The target is Acyl-CoA-binding domain-containing protein 5A, from Pancrustacea.

Target sequence: MKNEYDSNANLRYGAFRRSTMAGSSPQQQFDAAVQLIRGLPKDGPFQPSNDMKLRLYGFFKQATEGPCTQPAPSFWDVVGKAKWAAWKNLGDLPSEQAMTSYVDEIKQTSVGV

Starting minibinder: DDEEDIDALYDRMLYGEEELEEMQEELLNPMLDRVEAAGPSRASREFLEELKANEENFPPPIRRRIRRLLREQQ

The predicted pose of the binder on its target:
């Protein structure tokens, strides 16, 4: 069980590491980072803080949909409002910079190791 | 569950039911702490009533706390 987790995480982390080598575009690095995060086990060693989850969400939305044009959710929808704010506060951040920022967040963690 | 429902996909990627409930508690409990510290008032009661009206969106510990604070508003 533990060996299977390590093996899968190492494979995805290896693909991510290769994408950050010279020559890869921000889009290629972003795509690899998204696939890494998408494949992480819920009960594995990567357990991001809520702040990190919100930052990743905001950068992901900016990278894929551009600046937020949606109105704020109701005050009682506290998770929705936090997600909305994480996206809205990026303003006009260009989508390639959002991709780079998403990748940089992943680089700053011990994902898969 | 389809590729175009980004919020559901991202919730599945990073949030399980326990993690979502934990995040709700981390965000709501400080708000409820401030209401509790302020004591009874019309503003506190209106805030709590709005939460109560939407309580199906919250985990049981939060629902119980909202109901208790509402009783203390009397």
């Amino acid at each position: 069980m533990k060996n299977e987790y390590d093996s899968n995480a190492n494979l995805r982390y290896g693909a991510f590491r290769r994408s950050t080598m010279a020559g890869s575009s921000p889009q290629q690095q972003f795509d690899a980072a998204v696939q890494l995060i998408r494949g992480l086990p819920k009960d594995g060693p990567f357990q991001p803080s809520n702040d990190m989850k919100l930052r990743l969400y905001g950068f992901f939305k900016q990278a894929t949909e551009g600046p937020c044009t949606q109105p704020a959710p109701s005050f009682w929808d506290v998770v929705g409002k936090a997600k909305w704010a994480a996206w809205k506060n990026l303003g006009d951040l260009p989508s390639e910079q959002a991709m780079t920022s998403y990748v940089d967040e992943i680089k700053q963690t011990s994902v898969g190791v | 569950d389809d590729e175009e429902d980004i919020d559901a996909l991202y919730d599945r990627m990073l949030y399980g039911e326990e993690e979502l409930e934990e995040m709700q508690e981390e965000l709501l409990n400080p708000m409820l702490d401030r209401v509790e510290a302020a004591g009874p008032s019309r503003a506190s009661r209106e805030f709590l009533e709005e939460l109560k009206a939407n309580e199906e969106n919250f985990p049981p510990p939060i629902r119980r706390r909202i109901r208790r604070l509402l009783r203390e508003q009397q």

Every structure and every change in binding here comes from a computer prediction, with nothing measured at the bench.

We begin with the binder replacements D7N/L27V/F47G, which are predicted to diminish binding. In the starting design, Asp7 forms a salt bridge with target Lys61, Leu27 rests against target Val78 and Val79, and Phe47 against target Phe75. The variant cannot be placed reliably, so we can only infer that the lost charge and smaller side chains are costly.

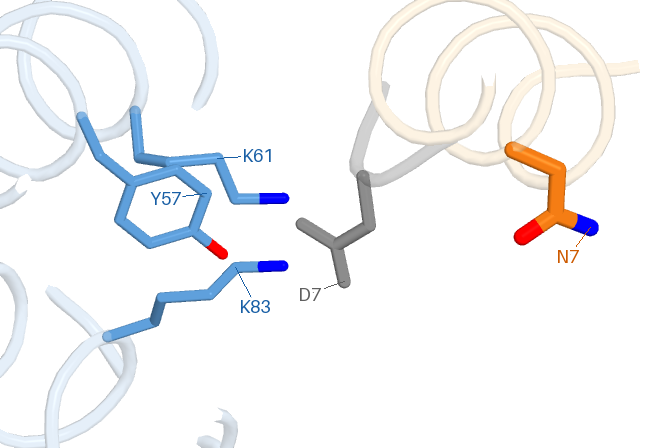
D7N overlaid on the earlier pose, with the old side chain gray, the new one orange, and target Tyr57, Lys61 and Lys83 blue. Each close-up shows one of several predicted models, with close polar atoms joined by dashes; some don't hold up in repeat predictions, and the text doesn't count them.

Again from the starting design, L9P/N57P/F58L gives weaker predicted binding. Binder Leu9 originally lies against target Arg38, and binder Asn57 and Phe58 against target Trp76. The new contacts are uncertain, but both prolines fall in helices, which they may distort.

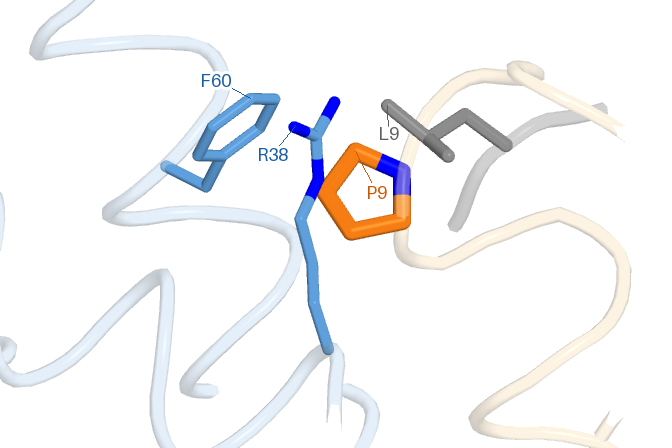
L9P, with target Arg38 and Phe60.

The next step, R12F/E19Y, is predicted to bind worse. Binder Arg12 only grazes target Lys42, as Glu19 does target Lys53, and the variant has no dependable placement. Such faint contacts do not explain the decline.

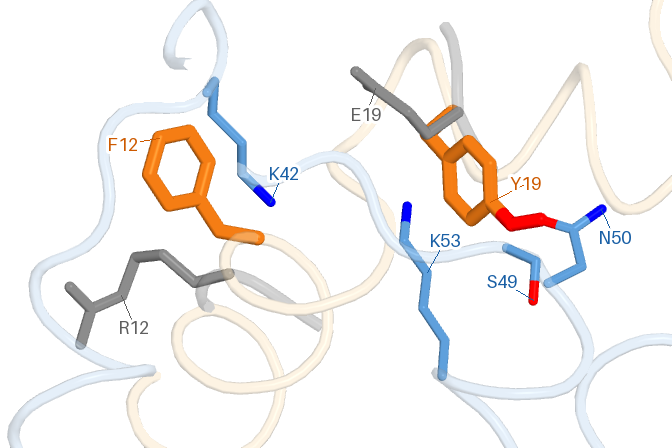
E19Y and R12F, with target Lys42, Ser49, Asn50 and Lys53.

With Y10R/N57Y, predicted affinity decreases. The starting binder sets Tyr10 against target Leu56 and Tyr57, and Asn57 against target Trp76. Where the replacements settle is unclear, though a charged arginine plausibly suits the hydrophobic surroundings of position 10 poorly.

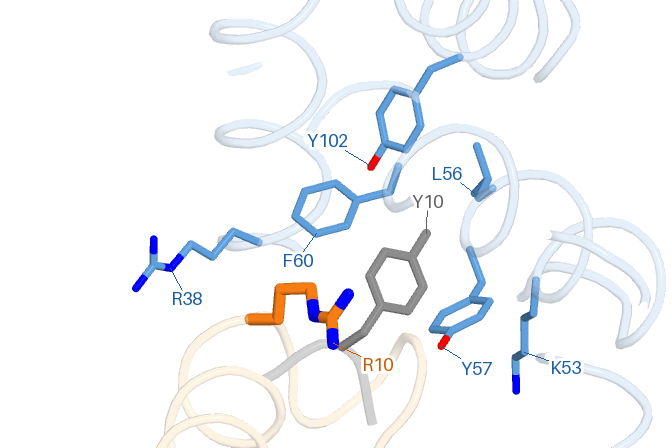
Y10R overlaid on the earlier pose, with target Leu56, Tyr57, Phe60 and Tyr102.

L9Y/L28E is far less likely to bind, by the model. It removes leucines that touch target Arg38 and Val78, respectively. A glutamate beside that valine could be unfavorable, but we have no trustworthy structure and cannot separate the replacements.

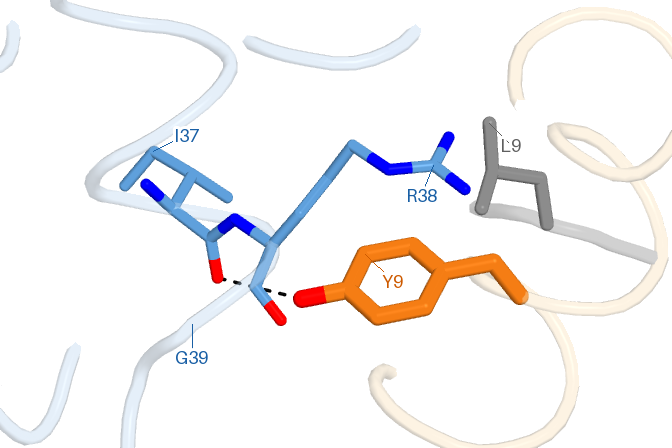
L9Y, with target Ile37, Arg38 and Gly39.

For L14Y/Y15Q/E50V, predicted binding is weaker. Binder Leu14 and Tyr15 both lean on target Lys53, Leu14 also hydrogen bonding to it through the backbone, while binder Glu50 meets target Phe75. The variant's position is too uncertain to say which of these survive.

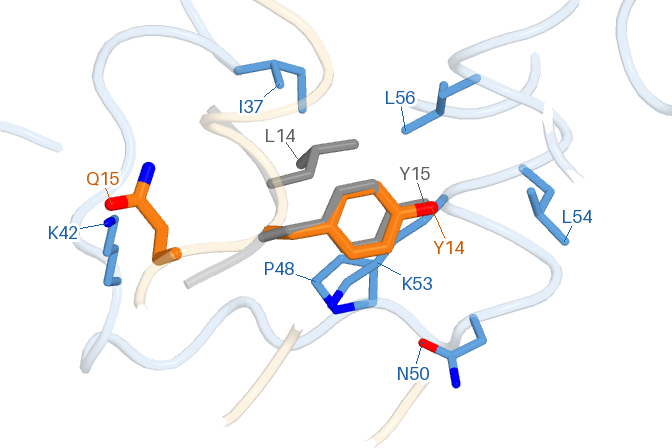
L14Y and Y15Q overlaid on the earlier pose, with target Ile37, Lys53, Leu54 and Leu56.

L20S/M31F/E50Q is predicted to diminish binding, so the starting design remains the incumbent, our best so far. Its Leu20 covers target Val79, Met31 brushes target Val78, and Glu50 adjoins target Phe75. Serine may give up useful hydrophobic contact, although no reliable arrangement emerges to confirm that.

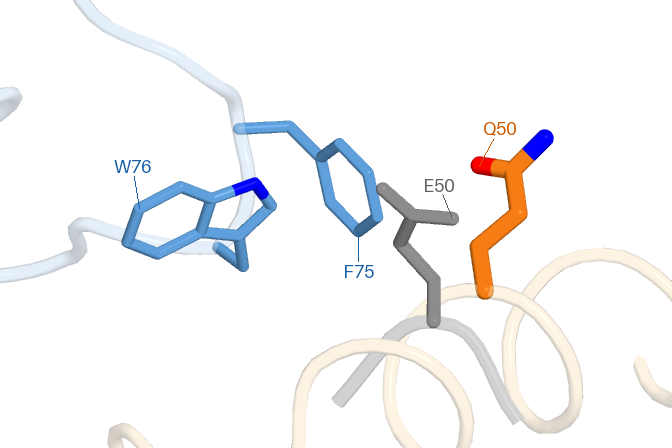
E50Q, with target Phe75 and Trp76.

Now take M13R/Y15F: predicted affinity increases greatly. Binder Met13 lies against target Ile37 and Arg38, whereas Arg13 reaches a target loop, hydrogen bonding to the backbone of its Leu40 and Pro41 and running alongside its Leu40 and Lys42. Arginine's guanidinium group is well suited to exposed backbone carbonyls.

At binder position 15, tyrosine touches just target Lys53, while phenylalanine also reaches target Leu54, Tyr57 and Lys83, perhaps settling more easily without a hydroxyl. Binder Glu19 gains a salt bridge to target Lys42, and binder Leu14 loses its backbone bond but picks up target Leu56. We cannot credit either replacement alone, and both pass into the new incumbent.

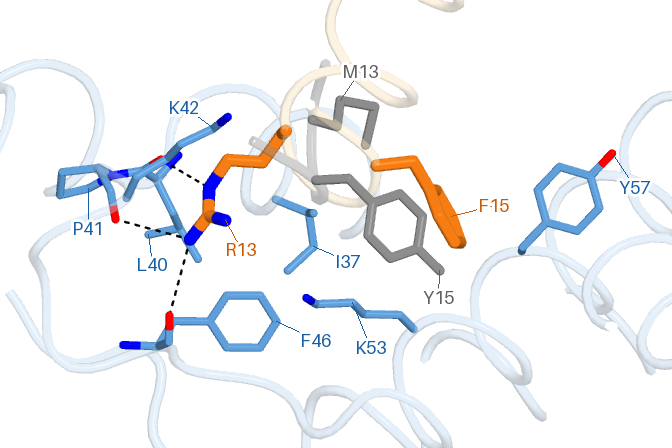
M13R and Y15F, with target Leu40, Pro41, Lys42, Lys53 and Tyr57.

On that background, R13D/M23F/L27I is predicted to bind far worse. Binder Asp13 leaves the loop for a salt bridge with target Arg38, and binder Glu19 loses its bridge to target Lys42. The new Phe23 and Ile27 keep most of their predecessors' neighbors, which suggests that the new charge pair is a poor substitute for the loop contacts.

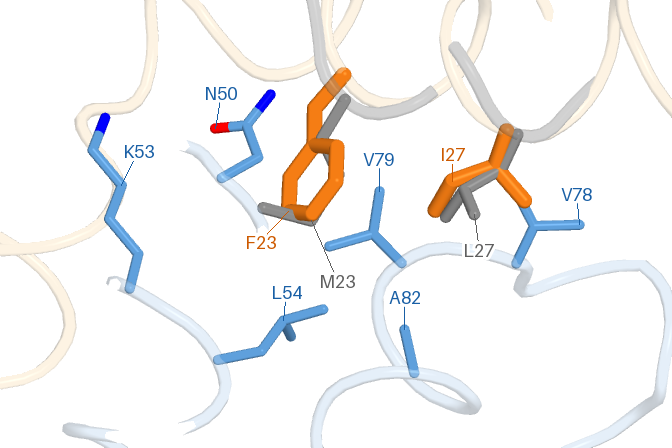
M23F and L27I, with target Asn50, Leu54, Val78 and Val79.

D7W/Y10R/R13W makes predicted binding much weaker. Binder Asp7 touches target Phe60 in the incumbent, but Trp7 finds no lasting partner. Arg10 keeps target Phe60 while giving up the tyrosine's contact with target Ile37 and hydrogen bond to target Tyr102. Trp13 abandons the loop for target Arg38, so the binder's first helix seems to loosen along its length.

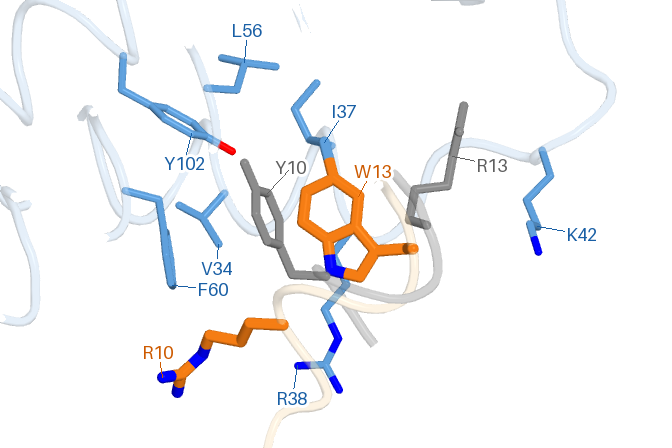
R13W and Y10R, with target Ile37, Arg38, Phe60 and Tyr102.

With L9V/Y10W/R13K, predicted affinity decreases sharply. Binder Val9 still meets target Arg38, and Trp10 still hydrogen bonds to target Tyr102, though it trades target Ile37 for Leu56 and Tyr57. Of arginine's loop contacts, binder Lys13 retains only the backbone bond to target Leu40. Positive charge alone may be insufficient there, but the bulky tryptophan could also be responsible.

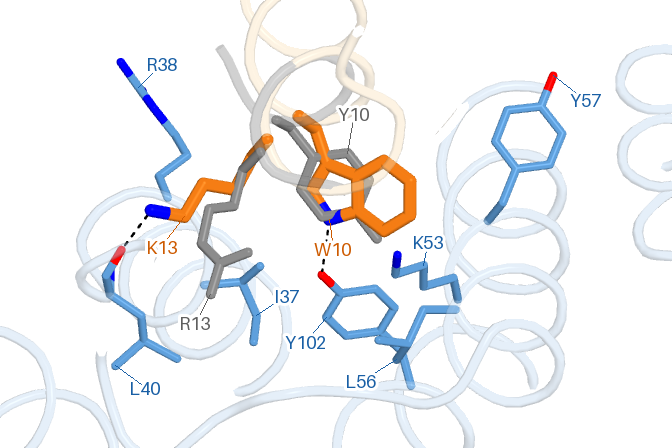
Y10W and R13K, with target Ile37, Leu40, Leu56, Tyr57 and Tyr102.

The step E26Q/N54H/F58Y leaves predicted binding about the same. Binder Gln26 preserves the hydrogen bond to target Asn50 and removes a negative charge near target Asp51. His54 stays against target Trp76, and Tyr58 swaps contact with that residue for a hydrogen bond to its backbone. These changes appear either minor or offsetting, and the incumbent stays.

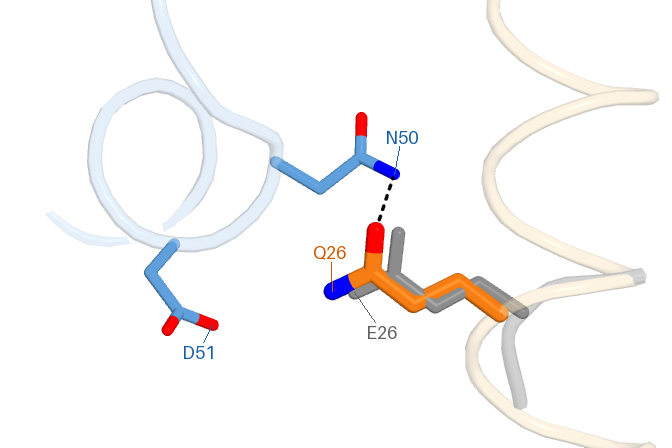
E26Q, with target Asn50 and Asp51.

D7E/Y10L/N54H is predicted to boost binding. The longer Glu7 keeps target Phe60 and reaches a salt bridge with target Lys61, despite approaching the like charge of target Glu65. Leu10 gives up the hydrogen bond to target Tyr102 and nestles among target Val34, Ile37, Arg38 and Phe60, a largely nonpolar patch that plausibly suits leucine. His54 touches target Trp76 as asparagine does, and its presence in the preceding neutral step hints that it matters less. All three are carried forward.

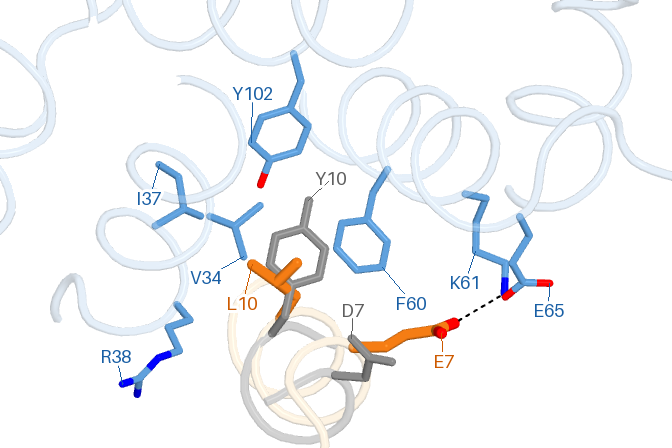
Y10L and D7E, with target Val34, Ile37, Phe60, Lys61 and Glu65.

R13Y/L14F/L28Y is much less likely to bind, by the model. Binder Tyr13 remains beside the loop but lacks arginine's backbone hydrogen bonds, which in this incumbent reach target Leu40, Pro41 and Phe46. Binder Phe14 adds contact with target Phe46 and Pro48, and Tyr28 adds bonds to the backbone of target Trp76 and Val78. These additions apparently cannot make up for the lost loop bonds, or bring strain of their own.

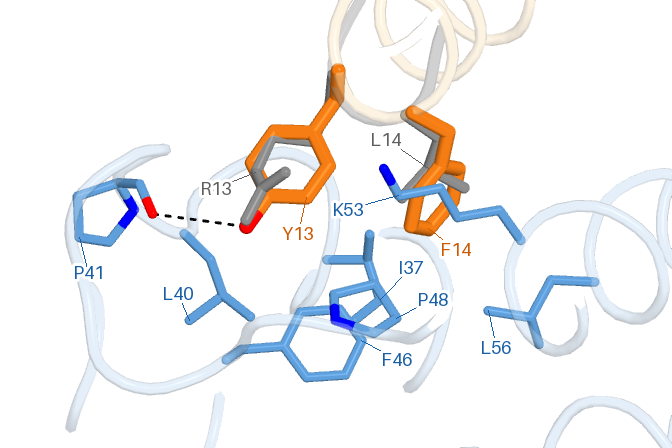
R13Y and L14F, with target Leu40, Pro41, Phe46 and Pro48.

For L9Q/E17P/L20V, predicted binding is stronger. Binder Gln9 lies against target Arg38 as leucine does, and its amide adds a hydrogen bond, a plausible source of the gain. Val20 keeps target Val79, and binder Phe58 picks up contact with target Trp76. Position 17 has no persistent target contact before or after, so contacts cannot explain any effect of the proline. This variant becomes the incumbent.

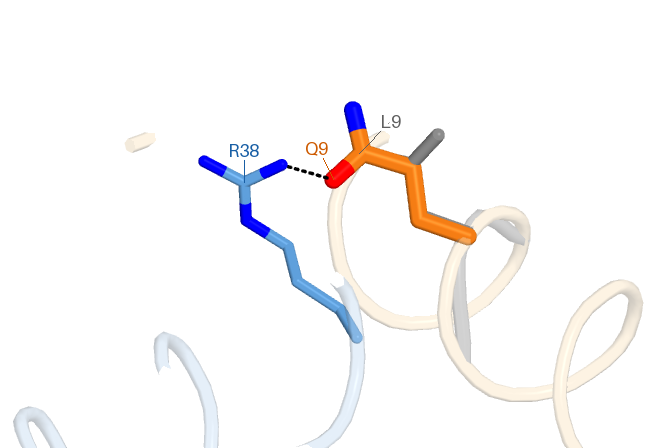
L9Q, with target Arg38.

Next, Q9L/R13F/H54L is predicted to bind worse. Binder Leu9 loses the hydrogen bond to target Arg38. Phe13 lies along the loop and bonds through its own backbone to target Lys42, but its ring cannot supply arginine's hydrogen bonds. Leu54 still touches target Trp76, while binder Leu51 slips away from target Phe75 and Trp76.

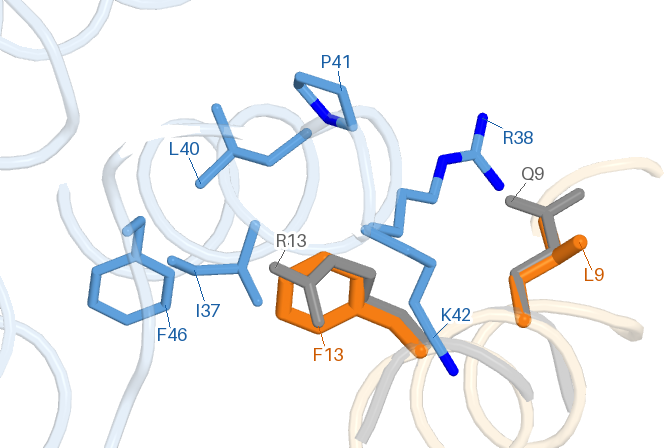
R13F and Q9L, with target Arg38, Leu40, Lys42 and Phe46.

Predicted affinity decreases with R12E/V20T/E50F. Binder Glu12 adds a salt bridge to target Lys42, and Phe50 spans target Phe75 and Trp76 where glutamate meets only the former. Yet binder Leu51 loses both rings, and the more polar Thr20 scarcely reaches target Val79. Phenylalanine may simply displace a neighbor that already does the job.

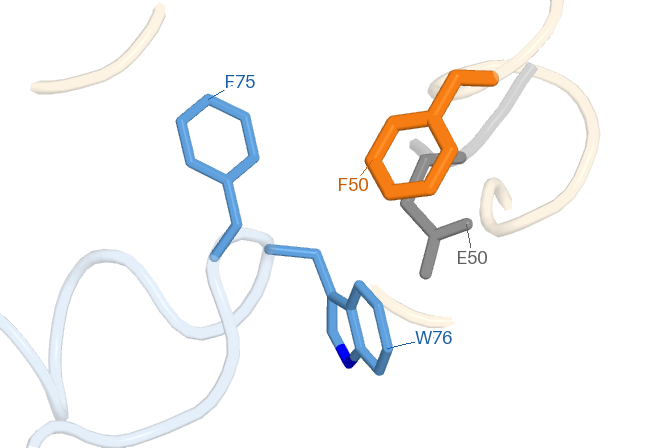
E50F, with target Phe75 and Trp76.

D11N/L14P/L51M is predicted to diminish binding greatly. Neutral Asn11 loses the salt bridge to target Lys83, Pro14 keeps target Lys53 but loses target Ile37 and Leu56, and Met51 holds target Trp76 without Phe75. Binder Ile6 and Glu7 also lose their respective links to target Phe60 and Lys61, as though the proline or the missing charge unsettles the first helix.

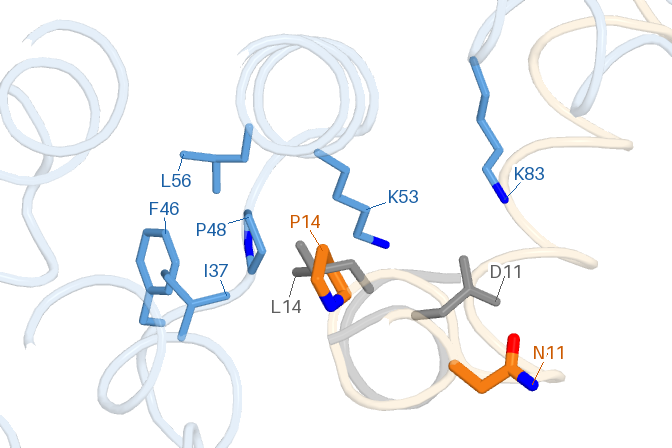
L14P and D11N, with target Ile37, Lys53, Leu56 and Lys83.

Q9L/R13F/H54N gives weaker predicted binding. Asn54 keeps target Trp76, but the side-chain hydrogen bonds from binder positions 9 and 13 disappear again, and binder Leu10 loses target Val34 and Arg38. Since the decline occurs with either leucine or asparagine at position 54, the shared Q9L/R13F pair is the likelier cause, although both variants also lack the histidine.

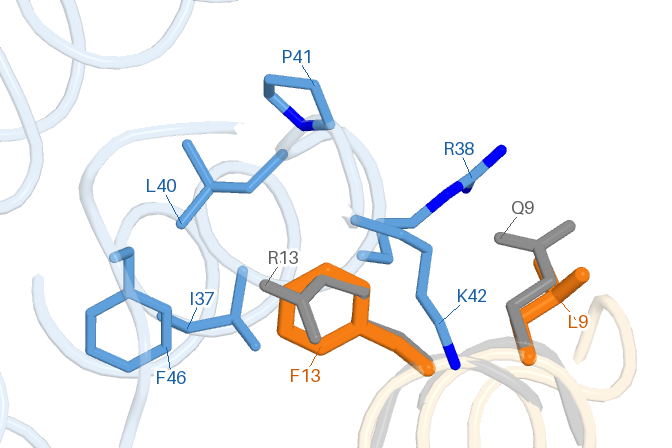
R13F and Q9L, with target Ile37, Arg38, Pro41 and Phe46.

The best design overall is therefore the incumbent carrying D7E/L9Q/Y10L/M13R/Y15F/E17P/L20V/N54H. It is predicted to bind far better than the start, and its interface is modelled with confidence.

Final sequence: DDEEDIEAQLDRRLFGPEEVEEMQEELLNPMLDRVEAAGPSRASREFLEELKAHEENFPPPIRRRIRRLLREQQ

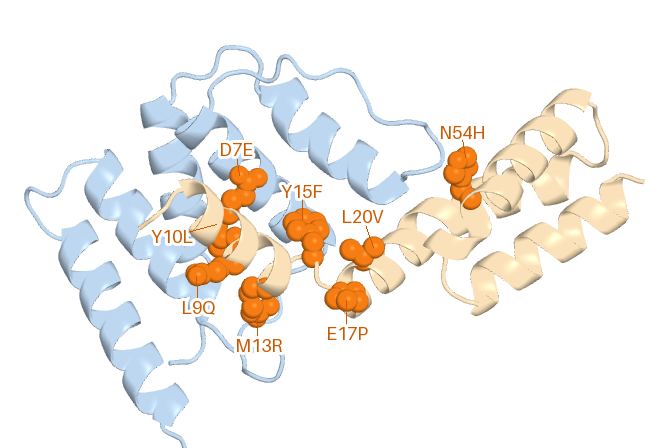
The whole final complex, with the target pale blue, the binder pale orange, and side chains that differ from the start as orange spheres.

So what does this target want from a binder? The predictions favor a closely fitted first helix, with arginine at position 13 donating hydrogen bonds to the backbone of target Leu40, Pro41 and Phe46. Every variant that replaces it, even with lysine, is predicted to bind worse, though each carries other replacements too. Around it, they favor leucines at binder positions 10 and 14 for the hydrophobic surface of target Val34, Ile37, Leu56 and Phe60, and phenylalanine at 15 against target Lys53, Leu54 and Tyr57. Polar partners surround this core: binder Gln9 for target Arg38, and acidic side chains at 7, 11 and 19 for target Lys61, Lys83 and Lys42, respectively.

In the favored design, the second helix covers target Val78 and Val79 with nonpolar side chains at 20, 23, 27 and 28, while position 26 hydrogen bonds to target Asn50. Binder Phe47, Leu51 and their neighbors through Phe58 enclose target Phe75 and Trp76. Conservative changes at 26, 54 and 58 appear tolerated together.

The predictions disfavor variants with arginine or tryptophan at 10, proline at interface helix positions 9, 14 or 57, or polar side chains facing the target's Val78 and Val79. They also disfavor gaining a salt bridge or an aromatic contact at the expense of the loop hydrogen bonds or the existing hydrophobic fit.